# Mutants of a minibinder against a colicin D immunity protein domain

The target is a colicin D immunity protein domain-containing protein from Actinomycetes, possibly represented here by a single domain.

Target sequence: MRDADDYGELIERFVDGGIDAGQFEQRYLDLMKNDETLHPEDVFAVLDELFSEVDEYFVSPEASVAERRDRDEALRERAAAALVRLRRLGVLE

Starting binder sequence: SKNLKKADKEKLAKKLRRKQVEEIRKEYKAEMEKVVAFLKKEGLSEERIKEVTQAILKGFQKLVKELRGGEIDYETLKKNLKKIIKEEVEKGLQ

Predicted complex (target, then binder):
């Protein structure tokens, strides 16, 4: 198992539309909170930067369908960028 | 309070923590360069230096997670990081 495989699987599932943004938020925050793996600093920085985007994710209950979609797609774009960075660092299968 | 809803205050707090983490990561990198240089000057092997820096890194990553989770504030993070660095360097020199 590569250093960040659990993250890659979760991120890819969100990027591919297999889970929604709320599910991704909950699972990603839990994964980071419970992770006891000592990651290389450059790997941790990627994971932590995405954590920041996920932690700041918020859609008002009063948001339109279009606003929610735009916010979810913005988060999905950030997740996709993190996935690319992790692959380039060689820590995903 | 003023016009801010509870959710808006939490959003601001999260943005502050994001900036604090960006700041401490830069300071951490600079400090670890000094630690490595110091340990090399003291004659530690590369393997021993790696052991010290990895122990410090583990502590740092834990502190960042605690800050993000709201378990500690930024001043506590900085205080605890200084303590971890001091203790691990001292242990490495034994």
């Amino acid at each position: 198992m590569r250093d960040a495989d659990d993250y890659g699987e979760l991120i890819e599932r969100f990027v591919d539309g297999g889970i929604d943004a709320g599910q991704f938020e909950q699972r990603y925050l839990d994964l980071m909170k419970n992770d006891e793996t000592l990651h290389p600093e450059d790997v941790f920085a990627v994971l932590d930067e995405l954590f920041s985007e996920v932690d700041e994710y918020f859609v008002s209950p009063e948001a339109s369908v279009a606003e929610r979609r735009d916010r979810d797609e913005a988060l999905r774009e950030r997740a996709a960028a993190a996935l690319v960075r992790l692959r380039r660092l060689g820590v995903l299968e | 309070s003023k016009n801010l809803k509870k959710a808006d205050k939490e959003k601001l707090a999260k943005k502050l923590r994001r900036k604090q983490v960006e700041e401490i990561r830069k300071e951490y990198k600079a400090e670890m360069e000094k630690v490595v240089a110091f340990l090399k000057k003291e004659g530690l092997s590369e393997e021993r230096i790696k052991e010290v820096t990895q122990a410090i890194l583990k502590g740092f990553q834990k502190l960042v997670k605690e800050l993000r989770g709201g378990e500690i504030d930024y001043e506590t993070l900085k205080k605890n990081l200084k303590k971890i660095i001091k203790e691990e360097v001292e242990k490495g020199l034994q």

All structures and binding changes are computational predictions, unconfirmed by measurement.

(1) The starting design is the first incumbent, and V64→Y enlarges one of its helix 2 residues, which rests against target F44. According to the prediction, the mutant is worse at holding the target. It cannot be placed on the target reliably, so crowding by the larger ring is only a possible explanation.

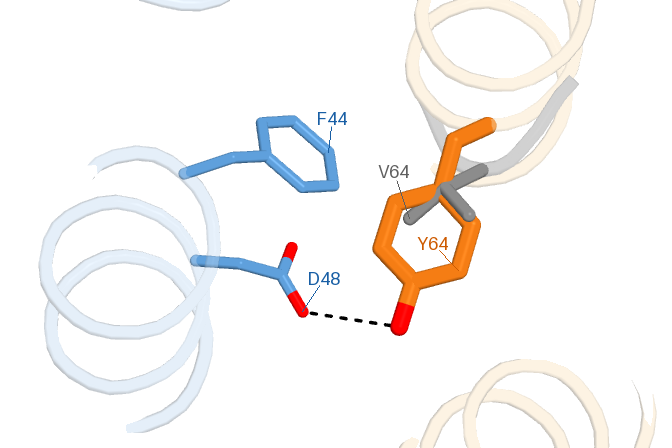
V64→Y with target F44 and D48, showing the old side chain in gray, the new one in orange and target residues in blue. Dashes in these pictures mark polar contacts in a single prediction; the text goes by what most predictions agree on, which may be fewer bonds.

(2) R68→E reverses the charge of a helix 2 residue that lies against target D48 and F51 and forms a salt bridge with D48. The computed outcome is a loss of engagement. Glutamate still reaches F51 but brings a negative charge close to D48, which probably repels it. Binder K14 also loses its hydrogen bond to the backbone of target D55.

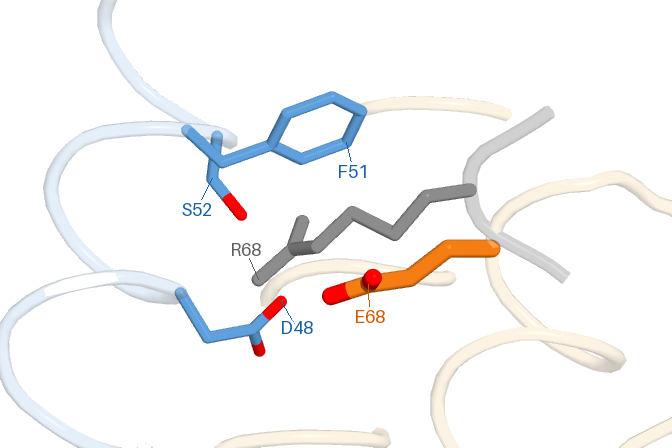
R68→E with target D48, F51 and S52.

(3) R68→M replaces the same arginine, the partner of target D48 and F51, with an uncharged chain. The model suggests that affinity is lower than before. No dependable bound arrangement emerges, leaving it unclear whether the missing charge or the methionine itself is responsible.

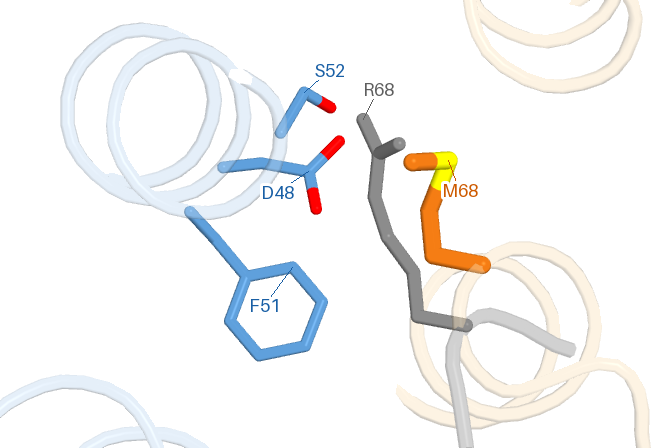
R68→M beside target D48, F51 and S52.

(4) R25→Q alters a helix 1 residue that touches target A45 and forms a salt bridge with target D48. The model expects binding to fall. The shorter, neutral glutamine only grazes target F44 and D48, suggesting that this position needs arginine's reach, its charge or both.

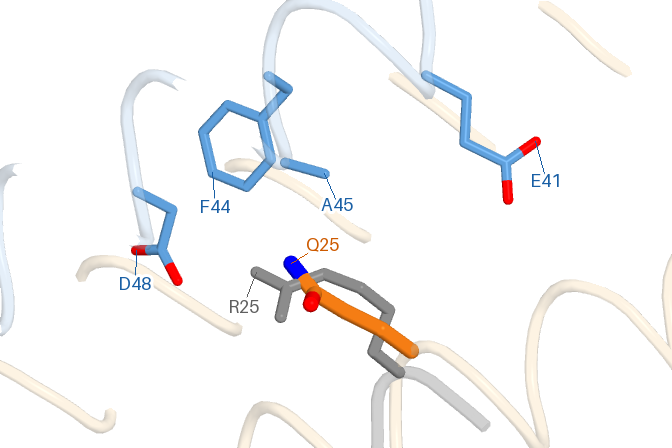
R25→Q with target E41, F44, A45 and D48.

(5) Q61→L replaces a helix 2 glutamine that hydrogen-bonds to the backbone of target H39 and leans on target F44. Relative to the incumbent, the mutation greatly reduces predicted binding. The mutant's placement is uncertain, but leucine's side chain cannot form hydrogen bonds, so the loss of a polar anchor is a likely cause.

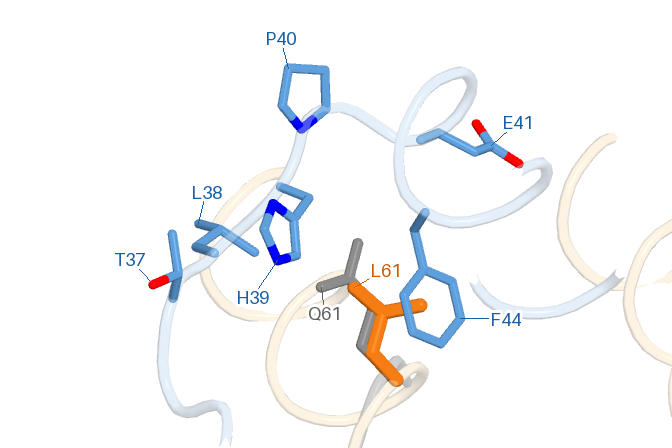
Q61→L, laid onto the earlier design's pose, with target T37, L38, H39, P40, E41 and F44.

(6) Y28→F removes the hydroxyl from a helix 1 tyrosine that sits against target E41. The mutant is predicted to bind about as well as the incumbent and is not kept. Phenylalanine makes no persistent target contact, while binder R68 gains a hydrogen bond to target S52. Either these changes offset each other or neither matters much.

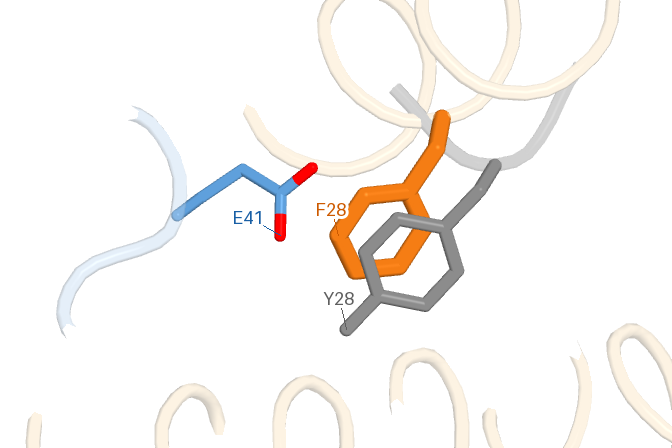
Y28→F with target E41.

(7) R25→G removes the side chain that meets target A45 and pairs with target D48. According to the prediction, the binder becomes worse at holding the target. There is no trustworthy complex to inspect, but the result agrees with R25→Q in suggesting that the salt bridge is useful. Glycine may also destabilize helix 1.

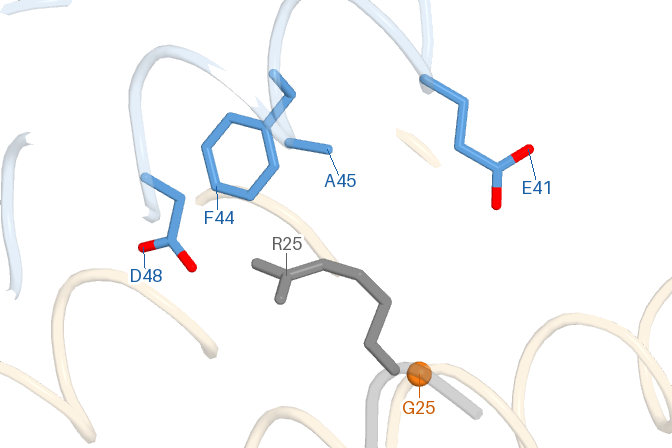
R25→G with target E41, F44, A45 and D48.

(8) I24→V shortens a helix 1 residue that has no consistent contact with the target. The computed outcome is essentially no change in engagement, and I24 stays. Valine is likewise out of contact, which probably explains why the small trim has so little effect.

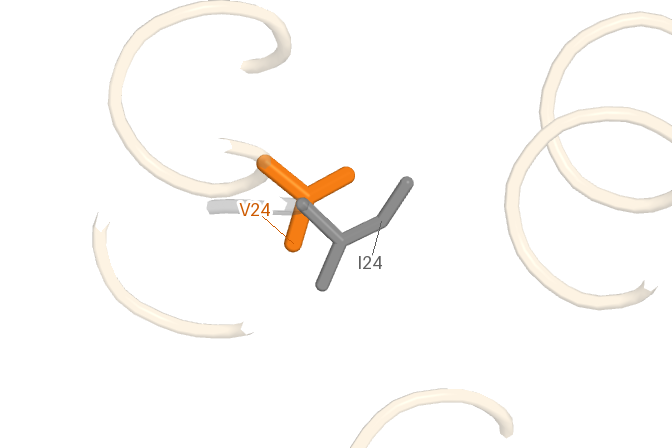
I24→V, with no target residue near enough to be drawn.

(9) V21→I lengthens a helix 1 residue that just brushes target D48. The model suggests that affinity remains where it was, and V21 is retained. Isoleucine also only brushes D48, and an extra methyl group presumably offers little to a carboxylate. Binder R68 gains a hydrogen bond to target S52, again without evident benefit.

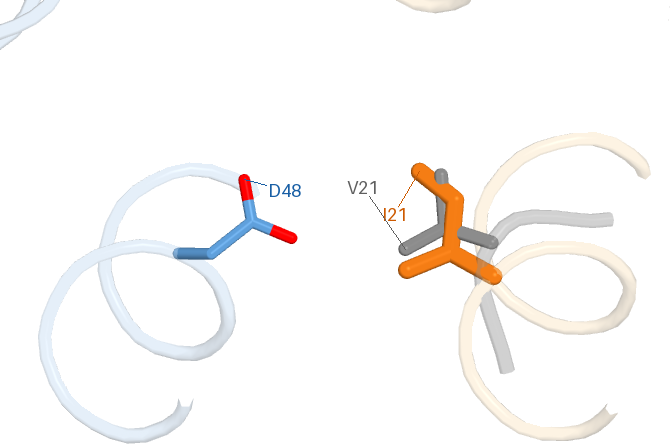
V21→I with target D48.

(10) G69→F places an aromatic ring at a helix 2 position that has no lasting target contact. The model expects binding to rise sharply, and the mutant becomes the incumbent. F69 settles against target K33 and F51, probably burying nonpolar surface on the lysine's hydrocarbon stem and the target's ring. Binder R68 also gains the hydrogen bond to target S52, although that bond brings no net gain in mutants 6 and 9.

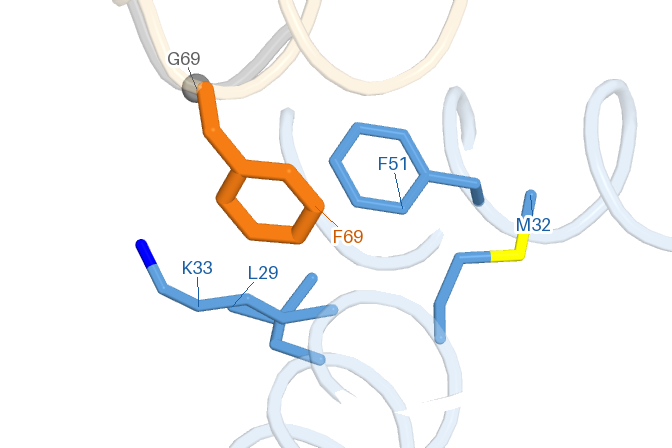
G69→F with target L29, M32, K33 and F51.

(11) F69→E exchanges the ring lying against target K33 and F51 for a carboxylate. Relative to the incumbent, this greatly reduces modelled binding. Glutamate scarcely reaches K33 and leaves F51, so the patch appears to favor nonpolar bulk despite the lysine's charge. Also lost are the salt bridge from binder K15 to target E56 and the hydrogen bond from binder R68 to target S52.

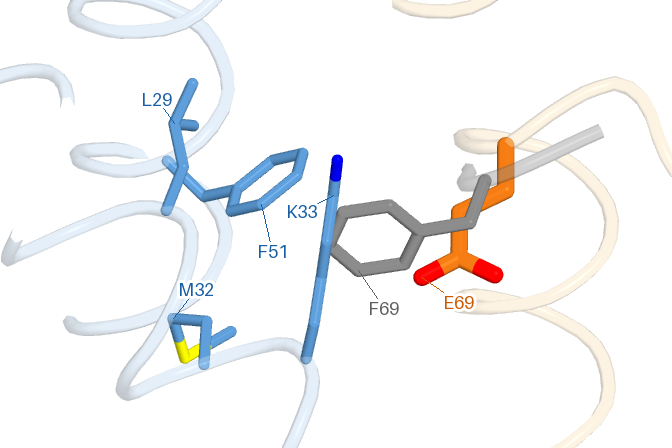
F69→E with target L29, M32, K33 and F51.

(12) R18→M neutralizes a helix 1 residue that rests on target S52 and forms salt bridges with target E53 and E56. The mutant is predicted to be a poorer binder than the incumbent. Methionine preserves the S52 contact but neither salt bridge, which points to positive charge as the valuable feature opposite this acidic stretch.

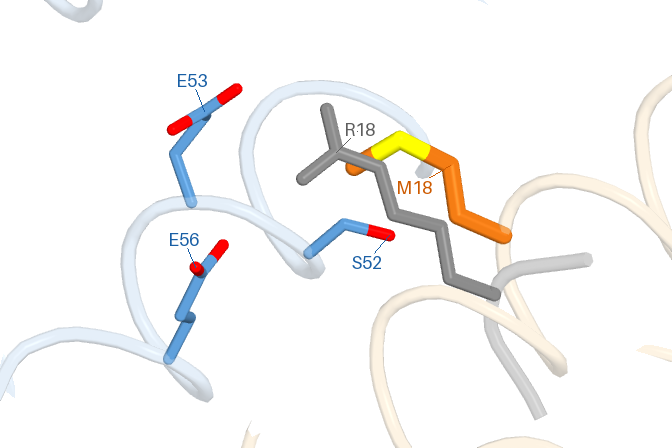
R18→M with target S52, E53 and E56.

(13) F69→Q puts a neutral amide in place of the ring that contacts target K33 and F51. According to the prediction, the mutant holds the target less well. Glutamine keeps K33 but, like glutamate, misses F51, supporting the inference that aromatic packing matters here. Binder K15 loses its salt bridge to target E56, and binder R18 trades packing against target S52 for a hydrogen bond to it.

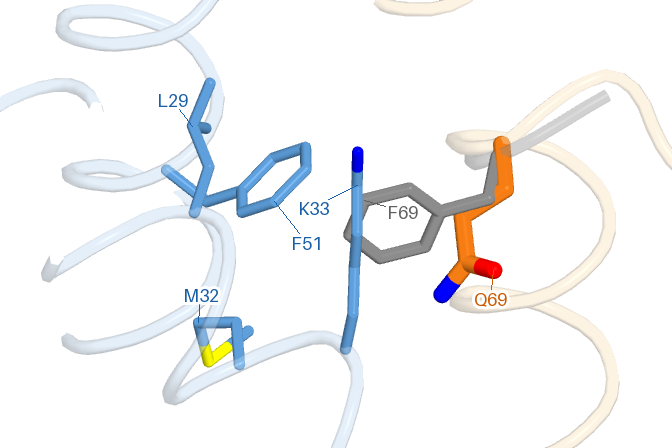
F69→Q with target L29, M32, K33 and F51.

(14) K40→L substitutes a hydrophobic residue for a helix 1 lysine that makes no regular contact with the target. Computed engagement shows no real change, so K40 remains. Leucine finds no partner on the target either, presumably because the position lies too far from the interface.

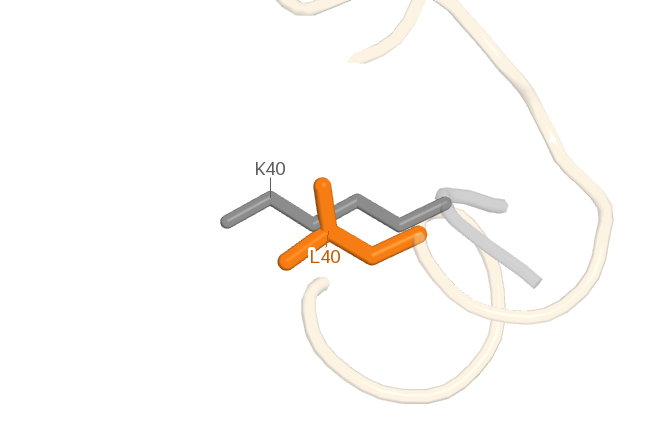
K40→L, with no target residue close enough to show.

(15) K11→M changes another helix 1 lysine without a stable target contact. The model suggests that affinity is higher than before, and M11 joins F69 in the incumbent. Methionine lies against target E56, where its flexible nonpolar chain may cover the glutamate's methylene groups and extend the interface.

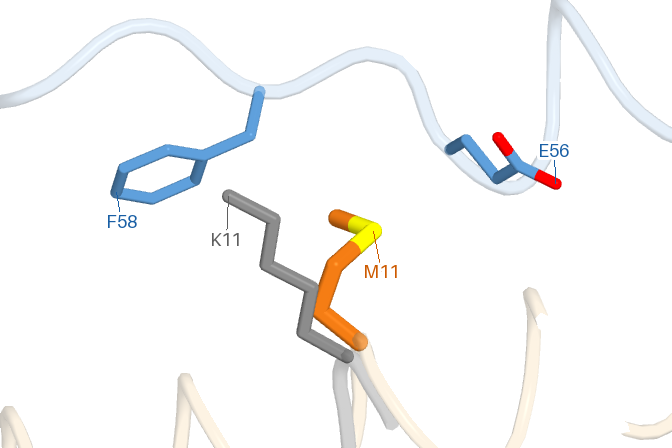
K11→M with target E56 and F58.

(16) Q54→R adds a positive charge at a helix 2 position that touches target L38. The model expects binding to hold, and the incumbent is unchanged. Arginine makes the same contact, probably because either side chain can lay its hydrocarbon portion against leucine, which has no use for the charge.

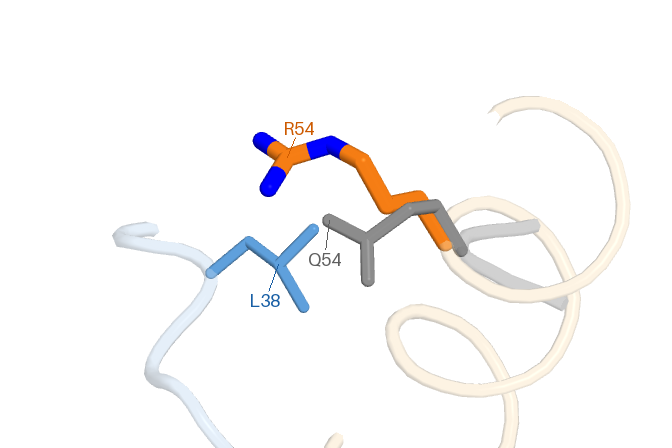
Q54→R with target L38.

(17) F60→Y adds a hydroxyl to a helix 2 ring that abuts target E41. Relative to the incumbent, the mutation improves predicted binding and is carried forward. Y60 now lies against target F44, while binder L57 gains contact with target P40 and binder Q61 with target H39. Binder R25 exchanges a salt bridge with target E41 for one with target E49. The gain may reflect this broader resettling, since no hydrogen bond from the hydroxyl to the target is seen.

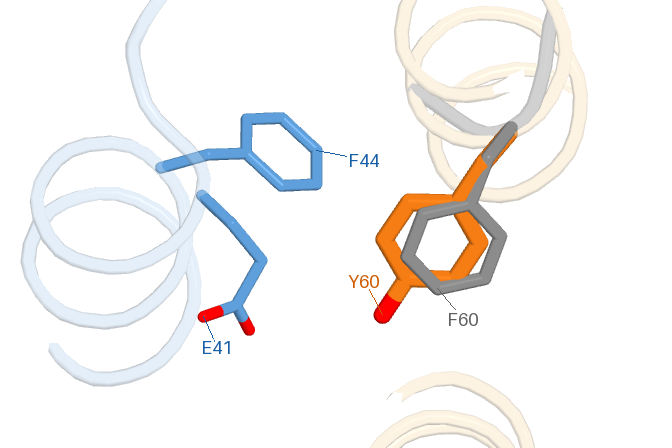
F60→Y with target E41 and F44.

(18) K15→R swaps one basic residue for another at a helix 1 position that forms a salt bridge with target E56. The mutant is predicted to bind much as the incumbent does and is not adopted. Arginine keeps the bridge and adds packing against E56, so the shared charge seems to be what counts.

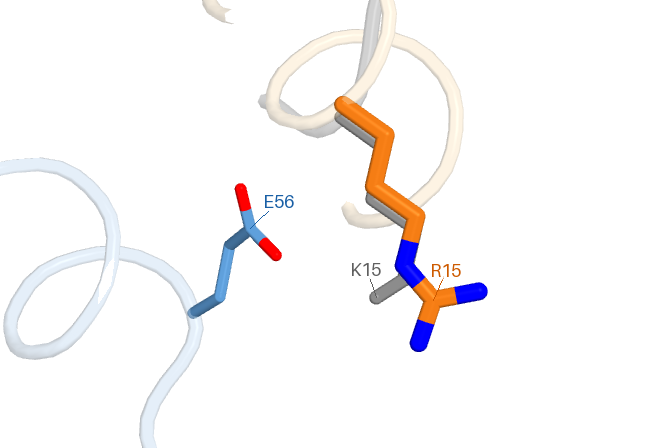
K15→R with target E56.

(19) R68→G removes a side chain that pairs with target D48, rests on target F51 and hydrogen-bonds to target S52. According to the prediction, the binder is no better or worse at holding the target, and R68 stays. Glycine only skims target F51 and D55, but salt bridges form from binder R25 to target E41 and from binder E71 to target K33, and binder K65 hydrogen-bonds to the backbone of target M32. These contacts may compensate. The background also differs from that of mutants 2 and 3, so the arginine may have become less important.

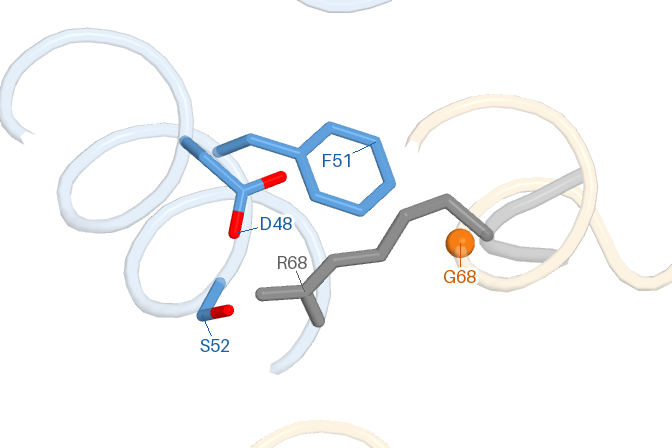
R68→G with target D48, F51 and S52.

The best design overall carries K11→M/F60→Y/G69→F. It is predicted to bind far better than the starting design, and its interface is modelled with confidence.

Final binder sequence: SKNLKKADKEMLAKKLRRKQVEEIRKEYKAEMEKVVAFLKKEGLSEERIKEVTQAILKGYQKLVKELRFGEIDYETLKKNLKKIIKEEVEKGLQ

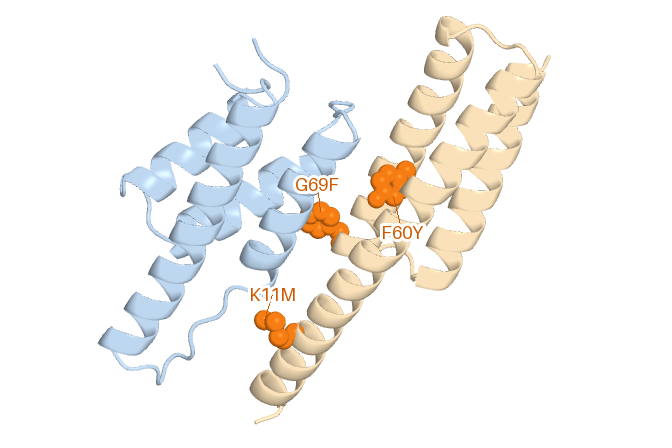
The final complex, with the target in pale blue, the binder in pale orange and side chains that differ from the start as orange spheres.

The predictions favor a binder that meets the target's acidic residues with positive charge from helix 1. Arginine is preferred at binder position 18, facing target E53 and E56, and at position 25, facing target D48 and E49. Lysine or arginine serves at position 15, and methionine at position 11 adds packing against target E56. Binder K14 pairs with target D55, although no mutant tests it.

On helix 2, the predictions favor close packing around target F44 and F51, together with a polar anchor. Phenylalanine at binder position 69, against target K33 and F51, gives the largest computed gain. Target F44 is best served by tyrosine at binder position 60, a compact valine at 64 and glutamine at 61, which also hydrogen-bonds to the backbone of target H39. Binder position 54 accepts glutamine or arginine against target L38.

The predictions weigh most heavily against leucine at binder position 61 and glutamate or glycine at 69. They also disfavor glutamine at 69, tyrosine at 64 and loss of the charge at 18 or 25. At position 68, glutamate and methionine both lower predicted binding in the starting design, although glycine is tolerated in the final one.